Designing a nanobody against a DUF4376 domain protein

This site on a DUF4376 domain-containing protein from Parabacteroides poses a mixed chemical problem. Its helices, strands and loops place hydrocarbon side chains beside amides and charged groups. A binder must cover the greasy surfaces while finding partners for any polar groups it hides from water.

Target sequence: MELTLKDRVLILNNVLPMYDSRKNIGLKISVTDKIKLSDTEQKDIVTTPVGNGEFEVSFKTVDAMTGIKSFDFTDDELMYLKQRVDFIDRNGMFSAETIESYTKILDEPFVSADKQAEWNKAQGMDTEQ

Starting nanobody (VHH) sequence: QVQLVESGGGLVQAGGSLRLSCAVSGRTEDMNSAGWFRQAPGKEREFVATILYQIELDLYADSVKGRFTISRDTAKNMVFLQMNSLKIEDTALYYCAVNEKPNSFSYGNEKYYSYWGQGTQVTVSS

A model of the two together, with the target as the first chain:
Amino acid sequence: MELTLKDRVLILNNVLPMYDSRKNIGLKISVTDKIKLSDTEQKDIVTTPVGNGEFEVSFKTVDAMTGIKSFDFTDDELMYLKQRVDFIDRNGMFSAETIESYTKILDEPFVSADKQAEWNKAQGMDTEQ
Amino acid sequence: QVQLVESGGGLVQAGGSLRLSCAVSGRTEDMNSAGWFRQAPGKEREFVATILYQIELDLYADSVKGRFTISRDTAKNMVFLQMNSLKIEDTALYYCAVNEKPNSFSYGNEKYYSYWGQGTQVTVSS
């Protein structure tokens, strides 16, 4: 899965919850260890004016190509990320600033066909009772 | 319900230092960032500093970088702003803010923050 620095910050701070079940916190720790920002990457973060009196967090020394890294998630880690983003979506918490990053997570295919089928069933089976 | 109470404002001479405190109470387990904003009379509220809770990343407005430091004490549920080398243009009402919602990447945008304190006045004299 190819992630920008923005994608990684959104996952680390926004998608992954502070508190969850023991099993899910184990998955959070594993994902965090894979995608956490290096000391050099953290020093690249700056506040940048974006016009109309608003500010945005940006990366001072990184263009799109230097900010992109490939990460391998297990199917269990990916399922957890998808479930977290689906929760955000169901609560109406997508924005124009986050939709690209969050959709990338939702669209990432599982390695296992069984896991993909499990996800597809969960998306089709909610709420009709 | 989340409540924020700022303290530590006051009158200080230019070149001096002041430390602002923000006590955060209520349901805080979902908070993902805290920030300081300021508003001088007749001006729009502007971003000062933010801290992202889960990766402990500190972000600053250019006007305060190197002079101000944001920090938090998780055990006491406190957020701090250490202000050094104060200038007359730092005179403003300073607000603490926190956010629980994952709906923006723009951590310096006040629209990102869900809960606000009442503000504490900082006045810098020559």
């Amino acid at each position: 899965m190819e992630l920008t620095l923005k994608d990684r910050v959104l996952i680390l701070n926004n998608v992954l919850p502070m508190y969850d079940s023991r099993k899910n916190i184990g998955l959070k720790i594993s994902v965090t260890d894979k995608i956490k920002l290096s000391d050099t990457e953290q020093k690249d973060i700056v506040t940048t004016p974006v016009g109309n009196g608003e500010f945005e967090v940006s990366f001072k020394t990184v263009d799109a190509m230097t900010g992109i890294k490939s990460f391998d998630f297990t199917d269990d880690e990916l399922m957890y990320l998808k479930q977290r983003v689906d929760f955000i979506d169901r609560n109406g918490m997508f924005s124009a600033e986050t939709i690209e990053s969050y959709t990338k997570i939702l669209d990432e295919p599982f390695v296992s066909a069984d896991k993909q089928a499990e996800w597809n069933k969960a998306q089709g089976m909610d709420t009709e009772q | 319900q989340v409540q924020l109470v700022e303290s530590g404002g006051g009158l200080v001479q230019a070149g001096g230092s002041l430390r602002l405190s923000c006590a955060v109470s209520g349901r805080t387990e979902d908070m993902n960032s805290a920030g300081w904003f300021r508003q001088a009379p007749g001006k729009e509220r502007e971003f000062v500093a933010t801290i992202l809770y889960q990766i402990e990343l500190d972000l600053y407005a250019d006007s305060v970088k190197g002079r101000f430091t944001i920090s938090r004490d998780t055990a006491k549920n406190m957020v701090f702003l250490q202000m050094n080398s104060l200038k007359i243009e730092d005179t403003a009402l300073y607000y603490c803010a926190v956010n629980e919602k994952p709906n923006s990447f723009s951590y310096g945008n006040e629209k990102y923050y869900s809960y606000w304190g009442q503000g504490t006045q900082v006045t810098v004299s020559s």

Residues are numbered sequentially along each chain, not by an antibody scheme. All structures and changes in binding described here are computational predictions, with no laboratory measurement behind them. Each trial makes a substitution in the baseline, the best design so far, and is compared with it.

Trial 1. F105H, in the binder's CDR3, is expected to reduce affinity. The phenylalanine rests against target K6, V9, L10 and V57, and its backbone hydrogen-bonds to target E97. Histidine only lies against E97, and binder S104 also loses its backbone bond to target N14. A smaller, more polar ring probably suits this largely hydrocarbon patch less well.

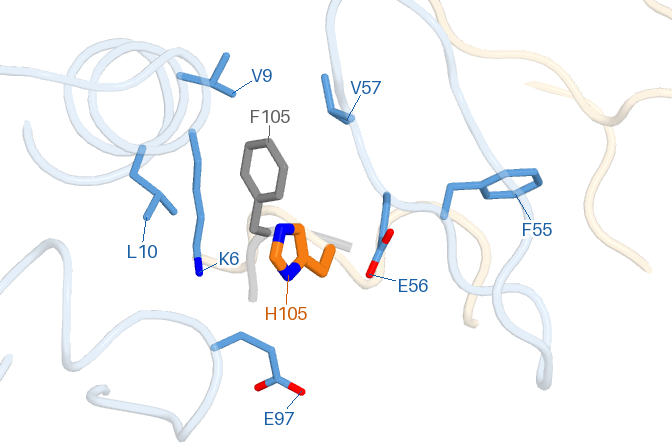
F105H near target K6, V9, L10, V57 and E97, with the old side chain in gray, the new one in orange and target residues in blue. The close-ups each come from a single predicted structure, whose polar contacts are dashed; a bond that most other predictions lack is treated as absent in the text.

Trial 2. With Y107I, also in CDR3, predicted affinity is lower. Tyrosine hydrogen-bonds to target N14 and leans on target V57. Isoleucine has neither the ring nor the hydroxyl, but the variant cannot be placed reliably on the target, so it is unclear which loss matters.

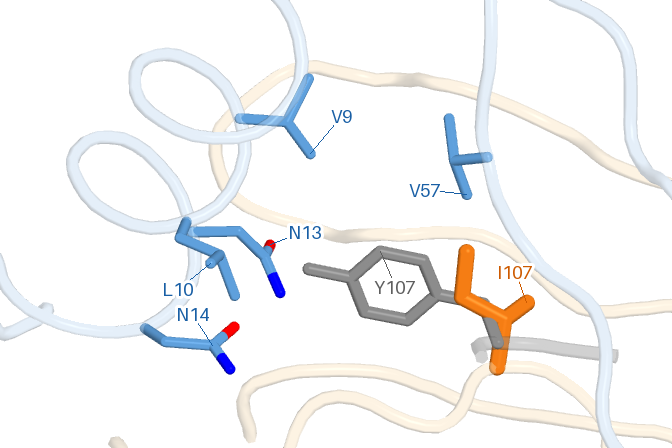
Y107I with target V9, L10, N13, N14 and V57.

Trial 3. L52N, in CDR2, is expected to hurt considerably. Leucine sits against target N13, and the asparagine variant yields no dependable bound structure. An amide might seem a natural partner for another amide, but hydrogen bonds need precise geometry. The nonpolar leucine may fit better here or help hold CDR2 in shape.

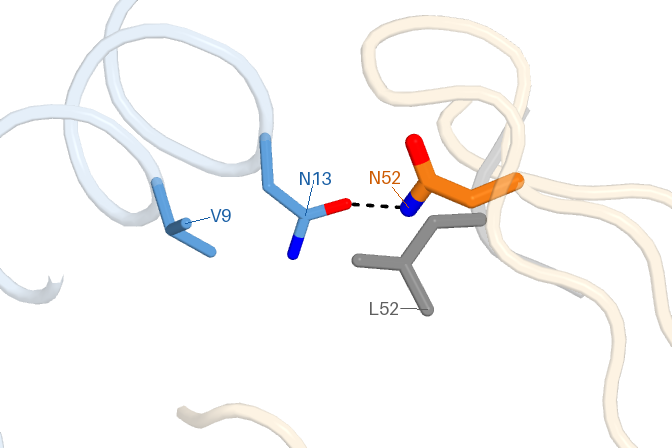
L52N beside target V9 and N13.

Trial 4. Y107W is expected to enhance affinity. Tryptophan gives up tyrosine's contacts with target N14 and V57 and settles against target V9. Nearby, binder S106 gains contact with target E54, and binder N109 forms a backbone-to-backbone hydrogen bond with target G53. Taken with the isoleucine result, this suggests that a broad aromatic face matters more than the hydroxyl. W107 joins the baseline.

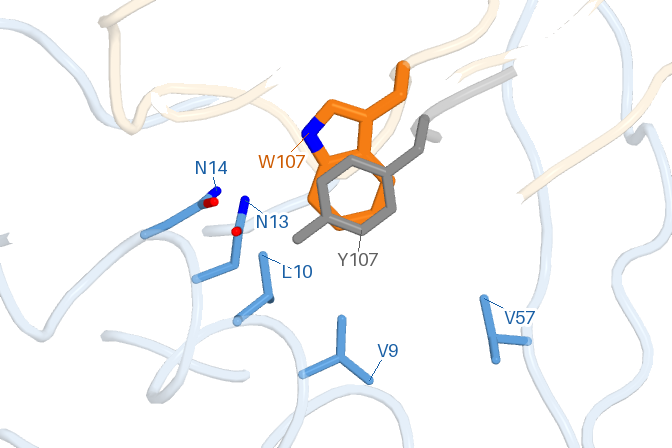
Y107W among target V9, L10, N13, N14 and V57.

Trial 5. Predicted affinity is lower with S104N, in CDR3. Serine's backbone hydrogen-bonds to target N14, whereas asparagine lacks that bond and presses against target S95 and T98. Binder P102 loses its contact with target I88 and its backbone bond to target Y102, and binder Q54 loses a backbone bond to target N13. Although binder E29 gains a bond to target Y19, the larger side chain appears to unseat the loop.

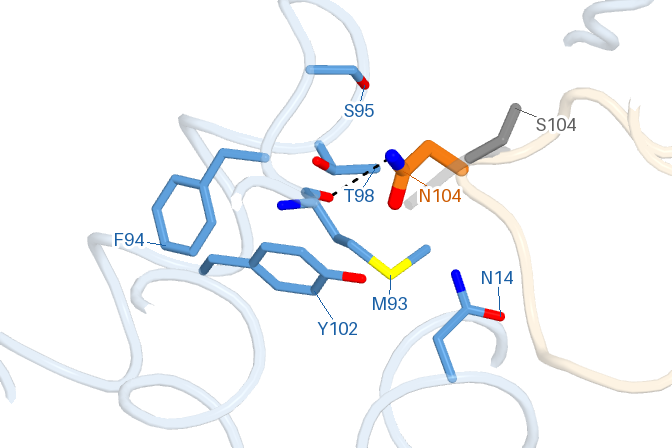
S104N with target N14, M93, S95, T98 and Y102.

Trial 6. N103K, the preceding CDR3 position, is expected to hurt. Asparagine lies against target M93 and bonds through its backbone to target S95, while lysine only grazes them. Binder P102 again loses its hold on target I88 and Y102, though bonds to target N13 and T47 appear elsewhere. A long, charged chain may sit poorly beside methionine and disturb this stretch of backbone.

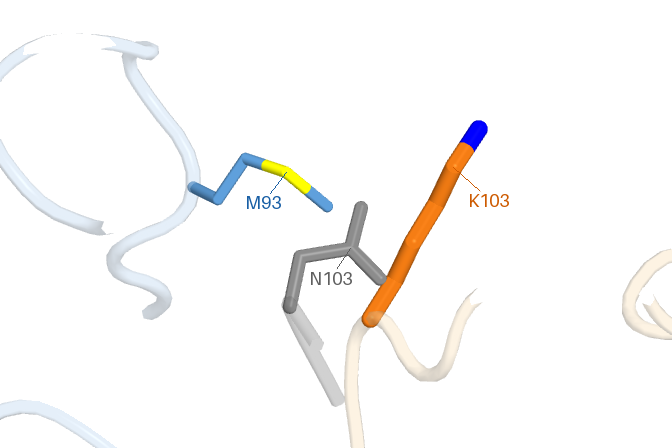
N103K beside target M93.

Trial 7. F105V is expected to reduce affinity. In the current baseline, phenylalanine reaches target K6, V9, L10, F55 and V57. Valine keeps K6 and L10 and touches target E97, but misses the rest. Being nonpolar is apparently not enough, since this short side chain cannot span from the helix to the strand.

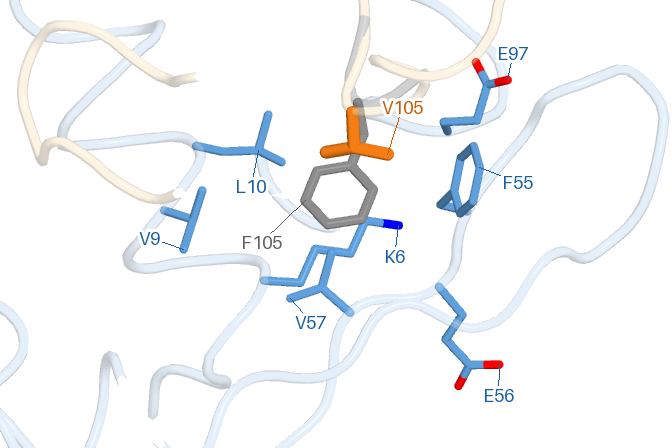
F105V with target K6, V9, L10, F55, V57 and E97.

Trial 8. For D30G, in CDR1, predicted affinity is much lower. The aspartate has no lasting contact with the target, and glycine merely brushes target Y19, so local contacts do not explain the result. The losses are in CDR3, where binder P102 parts from target N14 and Y102, and binder S106 from target E54. Glycine's flexibility may loosen CDR1 and, indirectly, the neighbouring loop.

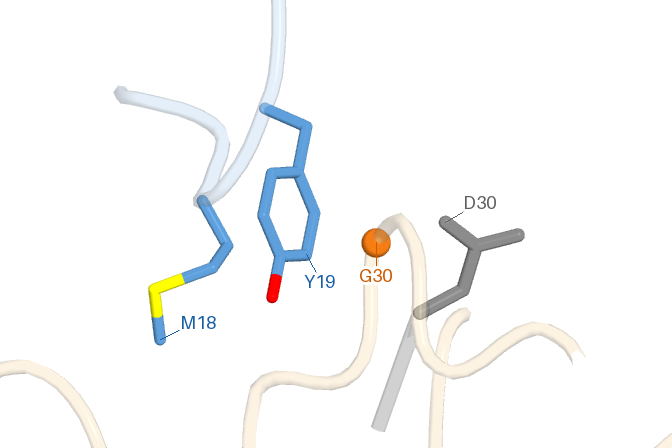
D30G near target M18 and Y19.

Trial 9. S106N, in CDR3, is expected to help. Like serine, asparagine hydrogen-bonds to target E97, but it rests against target E56 instead of E54. The binder's framework also engages further: E46 meets target G53, while F47 touches target T47 and forms a backbone bond with G53. Some bonds disappear, including those from binder G108 and N109 to target G53 and N52. The longer polar side chain may let the target's strands settle more favorably against the nanobody. N106 is carried forward.

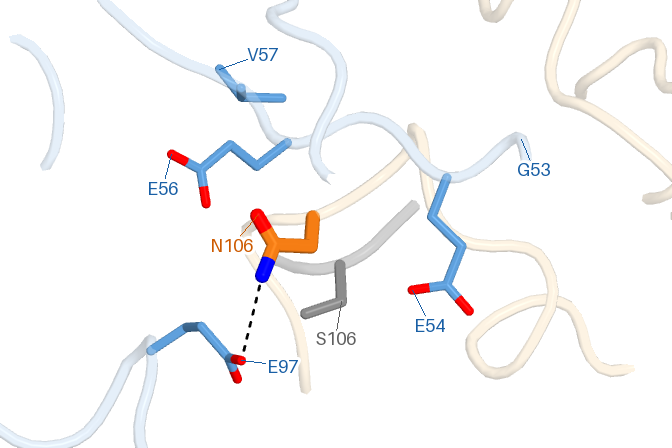
S106N with target G53, E54, E56, V57 and E97.

Trial 10. F105R is expected to reduce affinity sharply. Phenylalanine now contacts target K6, V9, L10, V57 and F59, whereas the arginine variant has no trustworthy binding mode. Despite the nearby target glutamates, placing a charge against this nonpolar patch, and close to a lysine, is probably costly.

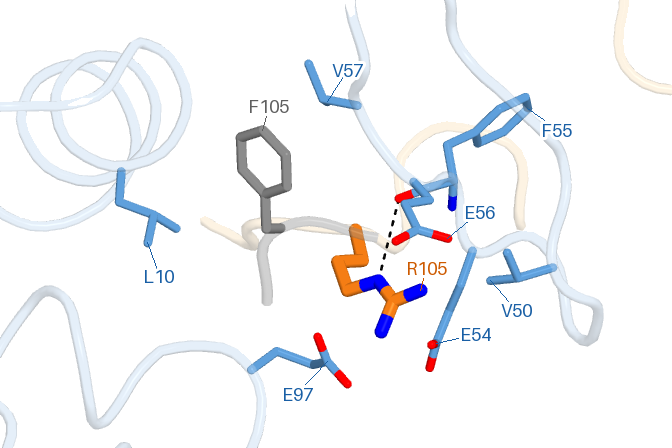
F105R with target L10, F55, E56, V57 and E97.

Trial 11. Predicted affinity is far lower with L59I, in CDR2. Leucine spreads across target I45, V46, T47 and V57, but isoleucine retains only I45. Binder E46 and F47 lose their links to target G53, and binder A61 leaves target F55, although binder W107 gains target V57. These side chains are isomers, so shape is the likely cause: isoleucine branches closer to the backbone and seems unable to cover the same surface.

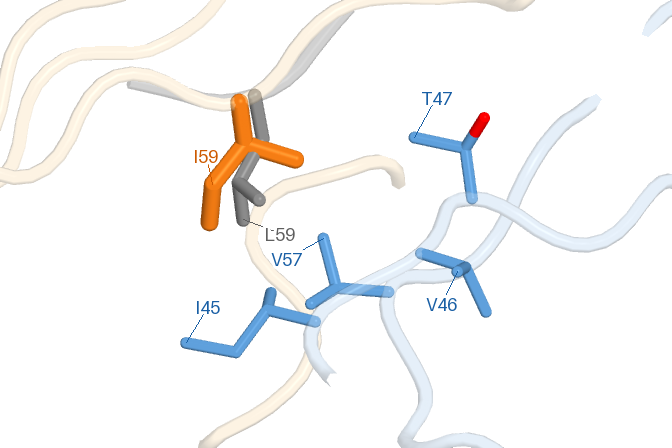
L59I against target I45, V46, T47 and V57.

Trial 12. F105L is expected to hurt badly. Leucine holds on to target K6 and L10 but loses phenylalanine's contacts with target V9, V57 and F59. Binder W107 picks up V57, yet hydrogen bonds vanish between binder Y53 and target N13, binder G108 and target F55, and binder Y112 and target E97. All the replacements tried here point to a need for a large, flat, nonpolar ring, though the contacts do not explain why leucine's penalty is larger than valine's.

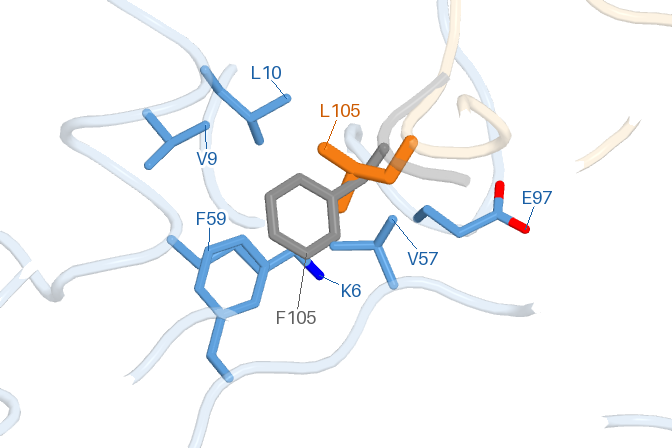
F105L with target K6, V9, L10, V57, F59 and E97.

Trial 13. With E110Q, in CDR3, predicted affinity is higher. Neither side chain makes a persistent contact with the target, so there is no direct structural explanation. Removing a negative charge might ease long-range repulsion from target E54, E56 and E97. Q110 becomes part of the baseline.

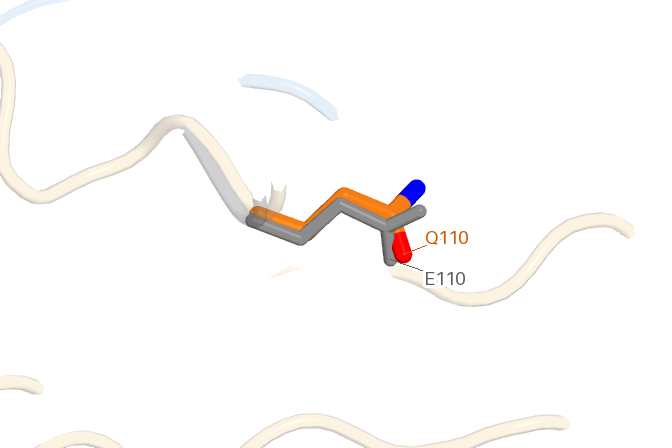
E110Q, with no target residue close enough to be drawn.

Trial 14. S104Y is expected to reduce affinity greatly. Serine's backbone bond to target N14 gives way to tyrosine pressing on target N14 and M93, and the nanobody shifts on the target. New bonds form to target Y19, N52 and G53, but binder N32 loses its bond to target N13, and framework E46 and F47 lose contact with target G53 and T47, respectively. Together with the asparagine result, this suggests there is little room at position 104.

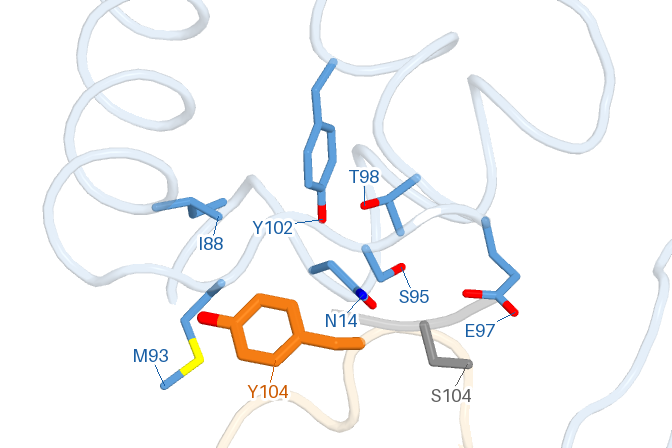
S104Y among target N14, I88, M93, S95, T98 and Y102.

Trial 15. N32T, in CDR1, leaves predicted affinity essentially unchanged. Both residues hydrogen-bond to target N13 through their backbone, which probably explains the tolerance. Small changes elsewhere, such as binder Y53 reaching target M18 and binder F47 leaving target T47, bring no clear net benefit. The baseline keeps N32.

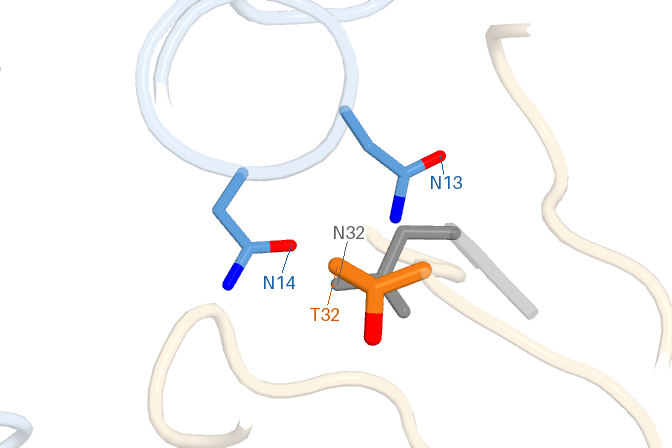
N32T beside target N13 and N14.

The best design overall combines Y107W, S106N and E110Q. Its predicted affinity is much higher than that of the starting nanobody, and its interface is modelled with confidence.

Final sequence: QVQLVESGGGLVQAGGSLRLSCAVSGRTEDMNSAGWFRQAPGKEREFVATILYQIELDLYADSVKGRFTISRDTAKNMVFLQMNSLKIEDTALYYCAVNEKPNSFNWGNQKYYSYWGQGTQVTVSS

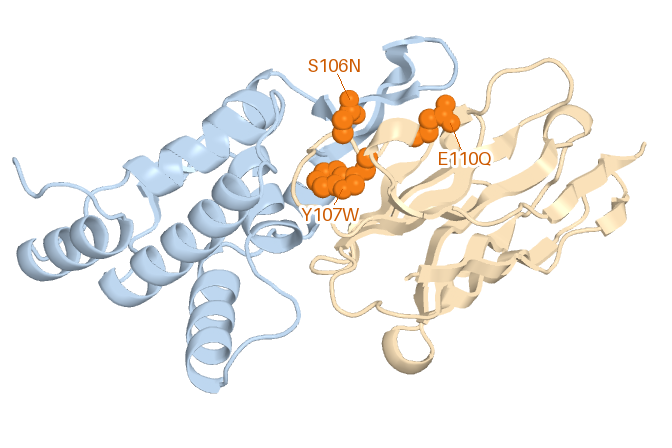
The final complex, with the target in pale blue, the binder in pale orange and the side chains that differ from the start as orange spheres.

For this target, the predictions favor closely fitted nonpolar side chains surrounded by backbone hydrogen bonds. On the binder, they favor phenylalanine at 105 to bridge target K6, V9 and L10 to V57 and F59, and tryptophan at 107 against target V9. In CDR2, they favor leucine at 59 across target I45, V46, T47 and V57, and leucine at 52 against target N13.

The polar positions appear to need the right size. Small serine at binder 104 preserves the backbone bond to target N14, and asparagine at 103 fits against target M93 and S95. Asparagine is also favored at 106, where in the final model it touches target E56 and bonds to the backbone of target V57. Away from direct contact, the predictions favor aspartate over glycine at binder 30 and glutamine over glutamate at 110, while 32 accepts asparagine or threonine.

They argue against smaller or charged residues at binder 105, added bulk at 104, lysine at 103 and asparagine at 52. They also disfavor isoleucine at 59 or 107, where hydrophobicity alone does not seem to make up for the loss of shape.